# Editing a minibinder against antibiotic biosynthesis monooxygenase

The target was antibiotic biosynthesis monooxygenase from Cellvibrionales.

Target sequence: MTTVVSARFKLHQDSWEDYLEAARIIIPPTRKEEGCVHYGITLDLIEDHVIWITEEWESEEHLMTHLGTSHVSDFLQKASGFQILDAEVKKYTVSEVGTIDV

Starting binder sequence: DDEEEEEEDLINQLKIKIGLFEFVLRLYKYNVAKLKAAAKKAKKKKKGKDKVKSLEKEIKNIKKVIKVLKKILKNLFKKIIKLLQ

The predicted pose of the binder on its target:
């Protein structure tokens, strides 16, 4: 069953550049994983030093495989040194995915 | 006092990180338990040998990350305890 993750993080300005570098490193290998439909890390247009992570996986099993990769482990180690001011992580189990035709 | 306010801010940042990494650790532990149950179920099926091998590899990989997460949390707890003395 399709699994979507939506996360919001607010970083201290001193950690911003380190976060961006870590994000540039984790995104390409994640996008190449089997079952990765979407993986994006985006900047909030209004709130300074806020990022949004949006992930879509074909199944929860694909997400579990992702969690065990070395690029996730490497990111978690780097993230332990970031100054995180706020964090919210949500997981959605999706029963149906469709497109909106216009 | 600026020094007291800065120390309080650092403590609050550490609390946020500890909470985040504790949540992530619980997620990883839950996923290991789920994979172990799936592997046990697959062992009961005659054609499940390849599935069991795949699941055991995933469990091994996730356990490596759990070890990293526990080390991160240990270090964060050391930092916050030092500040609270």
């Amino acid at each position: 069953m399709t699994t979507v993750v939506s996360a919001r993080f607010k970083l201290h300005q001193d950690s911003w550049e380190d976060y961006l570098e870590a994000a540039r490193i984790i995104i390409p290998p994640t996008r190449k994983e089997e079952g990765c439909v979407h993986y994006g890390i985006t900047l909030d247009l209004i709130e300074d030093h806020v990022i949004w992570i949006t992930e879509e996986w074909e199944s929860e099993e694909h997400l579990m495989t992702h969690l065990g990769t070395s690029h996730v482990s490497d990111f978690l180690q780097k993230a332990s040194g970031f100054q995180i001011l706020d964090a919210e992580v949500k997981k959605y189990t999706v029963s149906e995915v469709g497109t909106i035709d216009v | 006092d600026d020094e007291e306010e800065e120390e309080e801010d650092l403590i609050n940042q550490l609390k946020i990180k500890i909470g985040l990494f504790e949540f992530v650790l619980r997620l990883y532990k839950y996923n290991v338990a789920k994979l172990k149950a799936a592997a046990k179920k697959a062992k009961k099926k005659k054609k499940g040998k390849d599935k069991v091998k795949s699941l055991e590899k995933e469990i091994k990989n996730i356990k490596k990350v759990i070890k990293v997460l526990k080390k991160i949390l240990k270090n964060l707890f050391k930092k916050i305890i030092k500040l609270l003395q």

All structures and effects described here came from computational prediction, and none was measured.

## 1. L69W

L69W, when placed in the starting design, unfavorably shifted predicted binding. In the binder's second helix, L69 had rested against target L76, whereas the tryptophan candidate could not be placed reliably on the target. The bulky ring may not have fitted a space that suited leucine. The starting design remained the reference, meaning the best design so far.

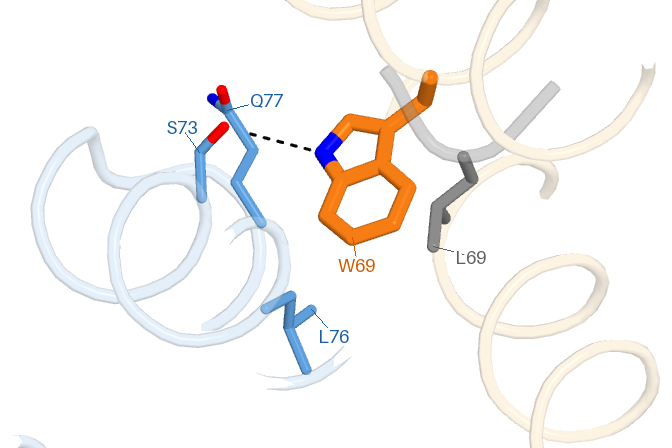
L69W near target S73, L76 and Q77, with the old side chain in gray, the new one in orange and target residues in blue. The close-ups each come from a single predicted structure, whose polar contacts are dashed; the description keeps to bonds found in a majority of the models.

## 2. Q13F+K17M

The effect of Q13F+K17M on predicted binding was strongly detrimental. In the binder's first helix, Q13 had lain against target Q83 and L85, while K17 had touched target I84 and hydrogen-bonded to the backbone of S80 and F82. The candidate had no dependable binding geometry. Methionine cannot donate those hydrogen bonds, a possible cause, although the added bulk at position 13 could also have been responsible.

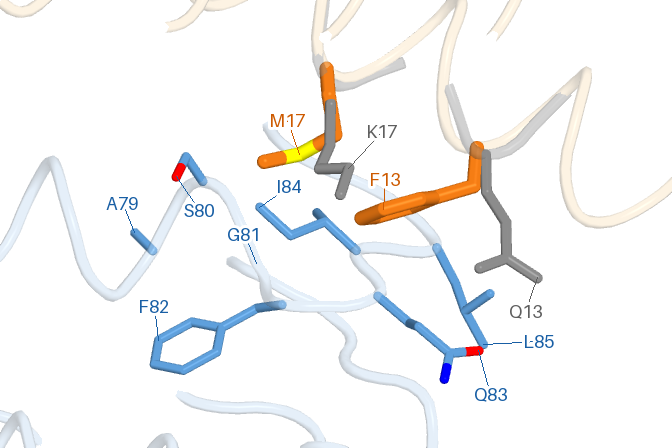
Q13F+K17M laid onto the reference's pose, with target residues A79 through L85.

## 3. K34E+E58A

The K34E+E58A candidate was predicted to bind about as well as the reference, and was not kept. Binder K34, in the first helix, had formed a salt bridge with target E60 and touched M64; glutamate instead put a negative charge beside E60. In the second helix, E58A removed both a hydrogen bond to target T65 and a like-charge pairing with target E61. Binder I62 also lost contact with target M64. Relieving one repulsion may have offset creating another.

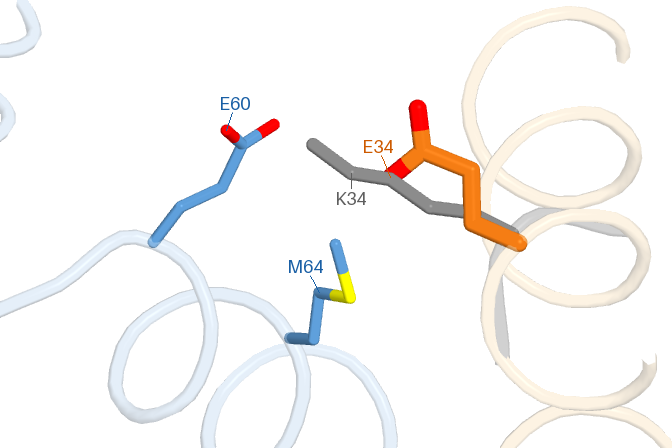
K34E beside target E60 and M64.

## 4. K17R+I62K

Placing K17R+I62K in the reference shifted predicted binding sharply for the worse. Binder K17 had bonded to the target backbone at S80 and F82, and I62, in the second helix, had leaned on target M64. The new arrangement was too uncertain to interpret. A charge facing methionine could have been costly, as could arginine's larger head group, and the two were not tested separately.

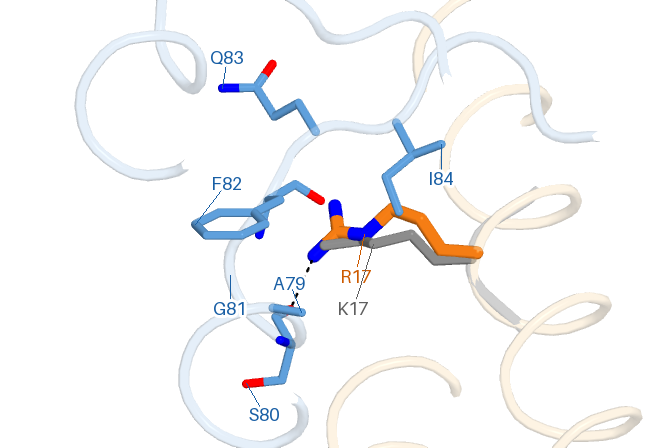
K17R with target residues A79 through I84.

## 5. I62L

The effect of I62L on predicted binding was strongly favorable. Isoleucine had contacted target M64, whereas leucine settled against target L67. Leucine branches farther from the backbone and generally suits helices better, so it may have improved the fit while keeping the position hydrophobic. The gain came even though binder K34 lost its contact with target M64, and binder L69 its contact with target L76. This candidate became the reference.

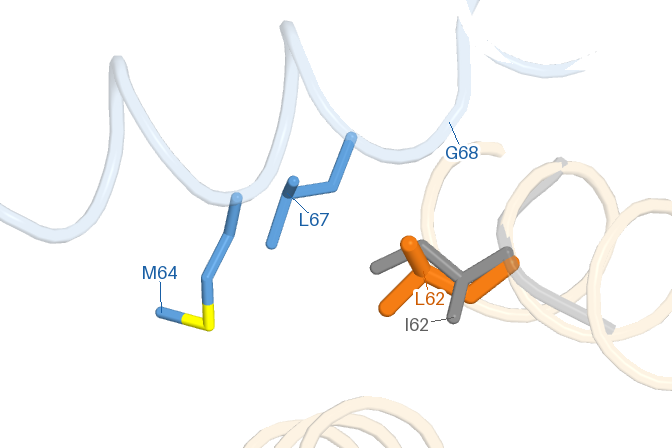
I62L beside target M64, L67 and G68.

## 6. I72H

With I72H, the design was predicted to bind far worse. Binder I72, farther along the second helix, had sat against target S80, and no convincing bound arrangement emerged with histidine. A flat, polar ring was probably a poor substitute for an aliphatic side chain against this target helix.

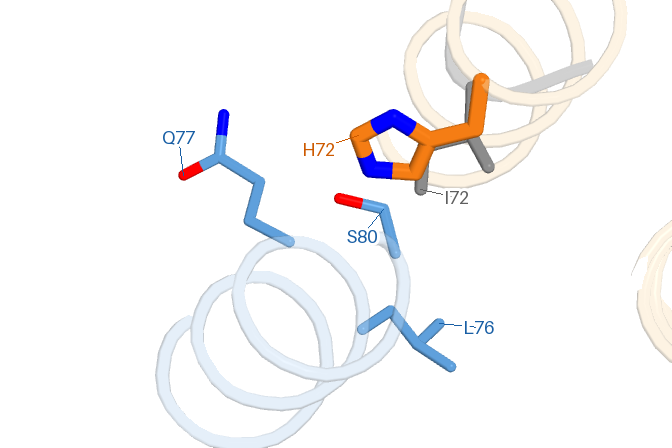
I72H near target L76, Q77 and S80.

## 7. E58T+L62F

E58T+L62F, when placed in the reference, left predicted binding about where it was. Binder position 58 exchanged its hydrogen bond to target T65 for packing against M64, and binder F62 spread across target M64, L67 and G68. Elsewhere, binder Q13 and K17 lost their contacts with target L85 and I84, respectively, and binder K34 came near the like charge of target K91. Position 62 seemed to tolerate a larger hydrophobic residue that still reached L67, but the pair brought no net gain and was not kept.

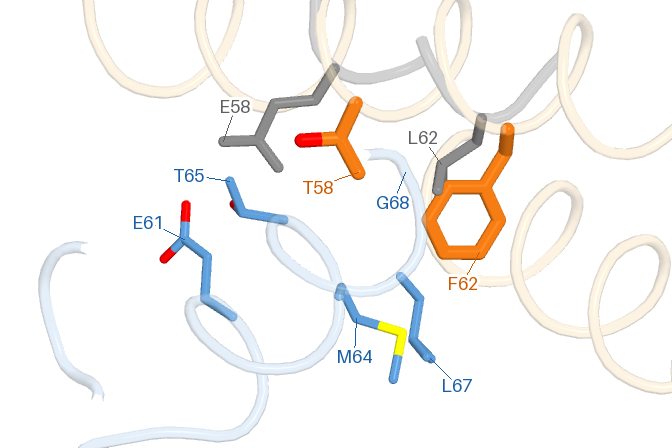
E58T+L62F with target E61, M64, T65, L67 and G68.

## 8. K34N

The effect of K34N on computed binding was detrimental. The binder's lysine had formed a salt bridge with target E60, while the shorter, uncharged asparagine found no lasting partner. This suggested that the charge pair was useful. Candidate 3 had lost it without a net penalty, but in an earlier reference and alongside E58A, which may have compensated.

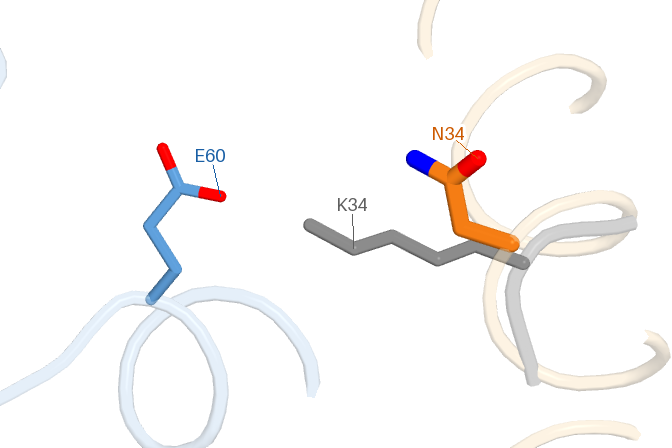
K34N beside target E60.

## 9. F21M+L35F

The F21M+L35F candidate was expected to bind much worse. Both edits lay in the binder's first helix, where F21 had covered target A79 and S80 and L35 had met target M64. The prediction did not settle on a trustworthy complex. Losing a flat ring over small residues and crowding M64 with a new ring were both plausible causes.

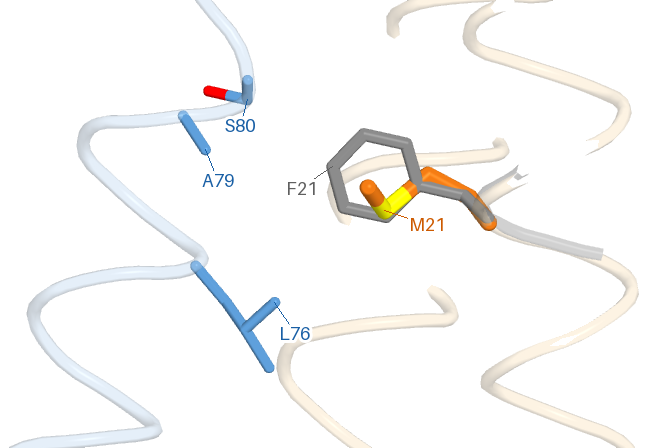
F21M near target L76, A79 and S80.

## 10. N61A+V65L

Introducing N61A+V65L caused a large unfavorable shift in predicted binding. N61 and V65, a turn apart in the binder's second helix, had both nestled against target G68; their replacements could not be located with confidence. Glycine lets a neighboring helix approach closely, so leucine may have been too long there, or alanine too small to preserve the fit.

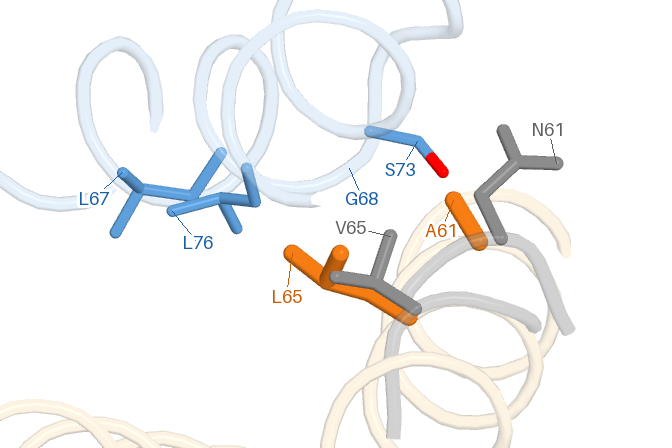
N61A+V65L with target L67, G68, S73 and L76.

## 11. K17N

The effect of K17N on predicted binding was neutral. Asparagine retained the hydrogen bond to the backbone of target F82 but gave up the bond to S80 and the contact with I84. Binder L69 also regained contact with target L76. A neutral hydrogen-bond donor thus appeared sufficient at position 17. The reference stayed unchanged.

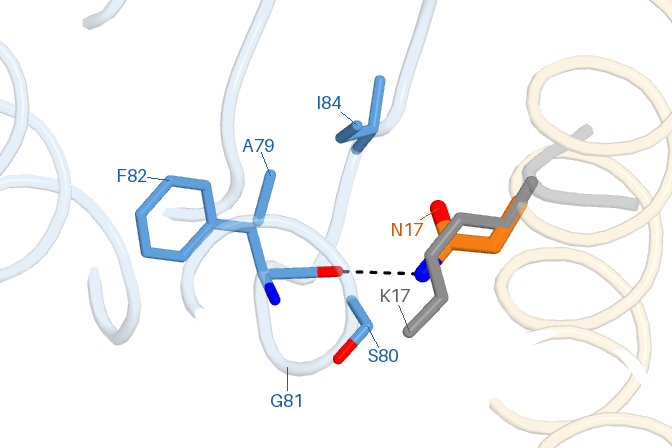
K17N near target A79, S80, G81, F82 and I84.

## 12. F21E+E58L

With F21E+E58L, modelled binding was far worse. Where binder F21 had covered target A79 and S80, glutamate only grazed S80. Binder L58 lay against target E61 and T65 in place of the earlier hydrogen bond to T65, and binder V65 lost contact with target G68. Binder K17 gained a hydrogen bond to the backbone of target A79, and binder K51 a salt bridge with target E61, but these did not compensate. Loss of the F21 ring, shared with candidate 9, was a likely contributor, though neither candidate isolated it.

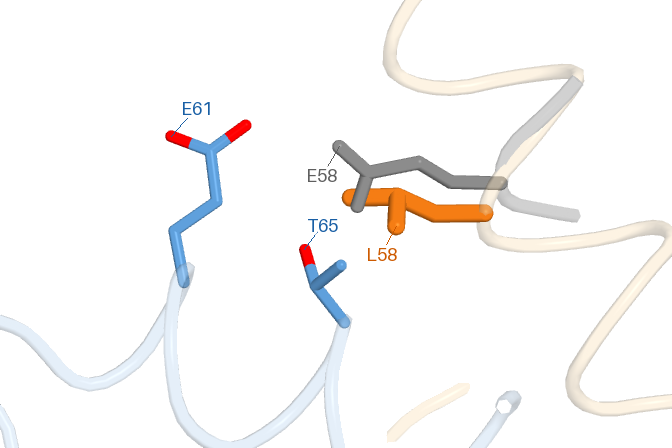
E58L beside target E61 and T65.

## 13. L20I+F23G

L20I+F23G, when placed in the reference, favorably shifted predicted binding. In the binder's first helix, L20 had touched target F9, whereas I20 lay against target I84 and A87, where a loop runs into a strand. Binder position 23 made no persistent target contact before or after. Binder Q13 lost contact with target L85, and binder K17 with target I84. Isoleucine may have suited this hydrophobic patch better, but an indirect effect of removing the phenylalanine could not be excluded. Both edits were carried forward into the new reference.

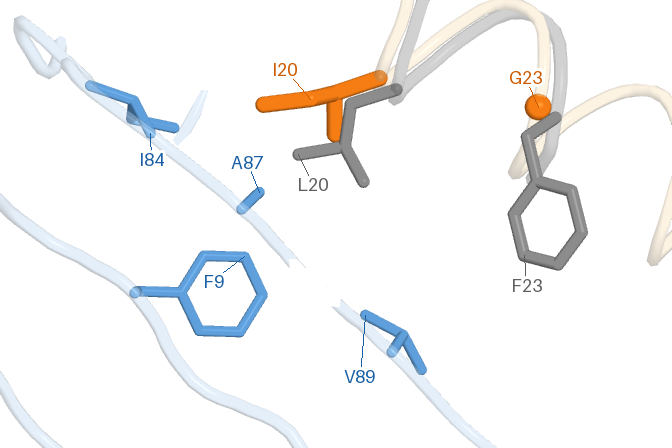
L20I+F23G with target F9, I84, A87 and V89.

## 14. K17N+N31Y

The effect of K17N+N31Y on predicted binding was favorable. Binder N31, in the first helix, had touched only target M64. Tyrosine lay against target E60, M64 and L67 and hydrogen-bonded to E60 and K91, its ring and hydroxyl suiting a hydrophobic patch with a charged rim. Binder N17 kept the bond to the backbone of target F82 while losing lysine's contacts with S80. Because K17N alone had been neutral, N31Y was the likelier source of the gain, although that test had used an earlier reference. This candidate became the reference.

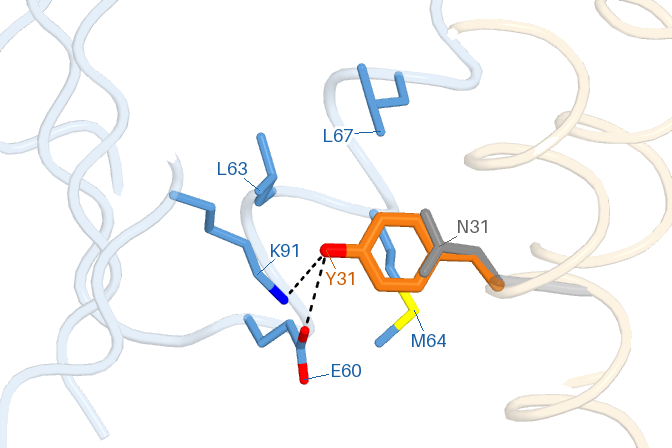
N31Y among target E60, L63, M64, L67 and K91.

## 15. D2T+E58M

The D2T+E58M candidate was predicted to bind about the same, and was set aside. Position 2, near the binder's N terminus, had no regular target partner with either residue. Binder E58 had touched and hydrogen-bonded to target T65; methionine instead rested on target E61 and M64, and binder K51 gained a salt bridge with E61. The new interactions may simply have balanced those lost.

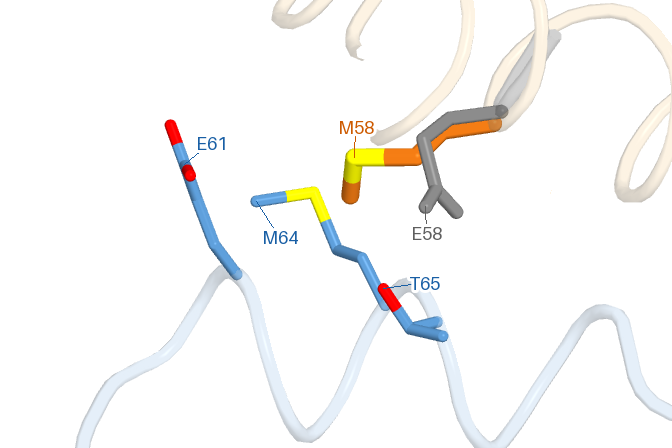
E58M beside target E61, M64 and T65.

## 16. F77T

Placing F77T in the reference left computed binding essentially where it was. Neither phenylalanine nor threonine at this position, late in the binder's second helix, consistently touched the target, which probably explained why so large a chemical change mattered so little. The edit was not kept.

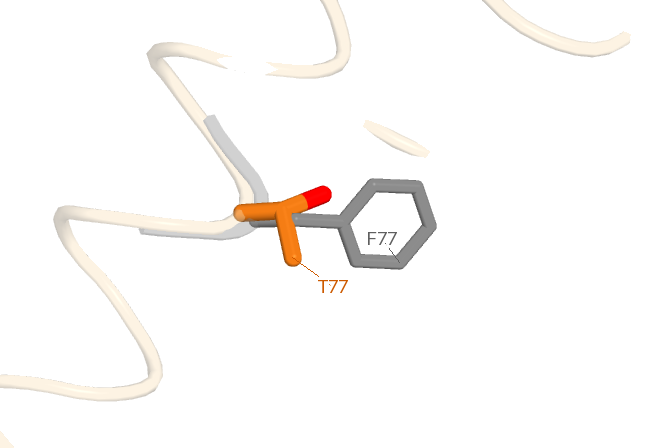
F77T, with no target residue close enough to be drawn.

## 17. I16K+K71N

The effect of I16K+K71N on predicted binding was neutral. In the binder's first helix, lysine preserved the contact that I16 had made with target L85, presumably through its hydrocarbon stem, and added a hydrogen bond to that residue's backbone. Binder position 71, in the second helix, did not engage the target in either form. The contacts did not explain why the added bond brought no gain, and neither edit was kept.

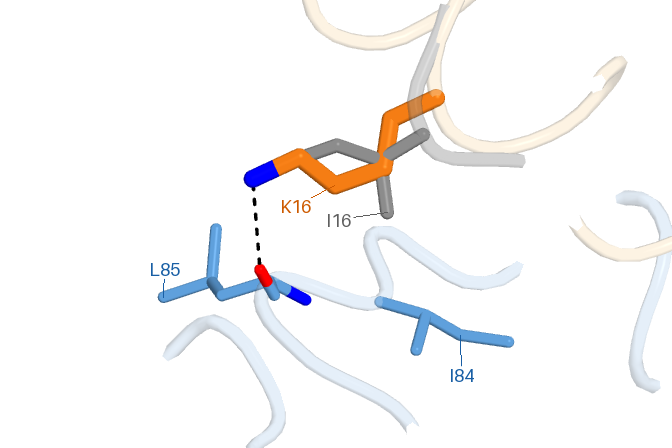
I16K beside target I84 and L85.

## The final design

Candidate 14 was the best overall. It carried K17N+L20I+F23G+N31Y+I62L, had a confidently modelled interface and was predicted to bind far better than the starting design.

Final binder sequence: DDEEEEEEDLINQLKINIGIFEGVLRLYKYYVAKLKAAAKKAKKKKKGKDKVKSLEKEIKNLKKVIKVLKKILKNLFKKIIKLLQ

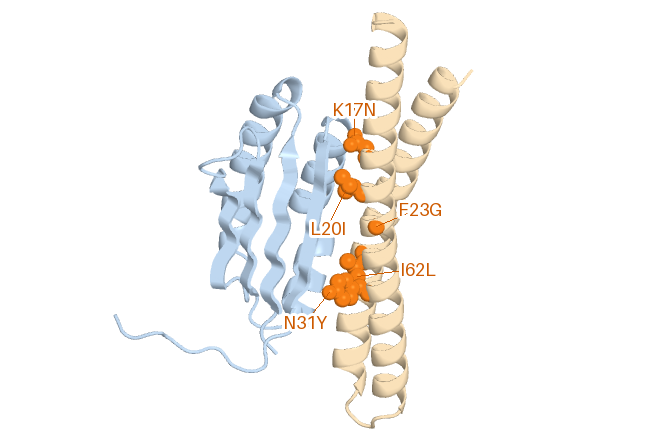
The whole final complex, with the target in pale blue, the binder in pale orange and the side chains that differ from the start as orange spheres.

## What the predictions favored against this target

Along the target helix from E60 to G68, the predictions favored well-fitted hydrophobic side chains with polar partners at the edge. Binder position 62 did best with a hydrophobic residue reaching target L67: leucine gave the clearest gain, and phenylalanine was tolerated alongside E58T. Tyrosine at binder position 31 covered target M64 and L67 while bonding to E60 and K91, and lysine at binder position 34 supplied a salt bridge to E60. Binder Y28, never edited, and L35 completed this patch, with the compact N61 and V65 against target G68.

Around target residues L76 to A87, the favored design had an aromatic ring at binder position 21, aliphatic residues at 69 and 72, and isoleucine at 20, introduced together with glycine at 23. Binder position 17 accepted either lysine or asparagine as a donor to the backbone of target F82. Binder Q13 lay against target Q83, and either isoleucine or lysine at binder position 16 maintained contact with target L85. Binder positions 2, 71 and 77 appeared permissive, and 58 took several substitutions in neutral pairs.

The predictions disfavored tryptophan at binder position 69, histidine at 72 and asparagine at 34, each tested alone. On the less direct evidence of paired edits, they also argued against replacing binder F21, putting a charge at 62, making both 13 and 17 hydrophobic, or resizing the side chains that face target G68.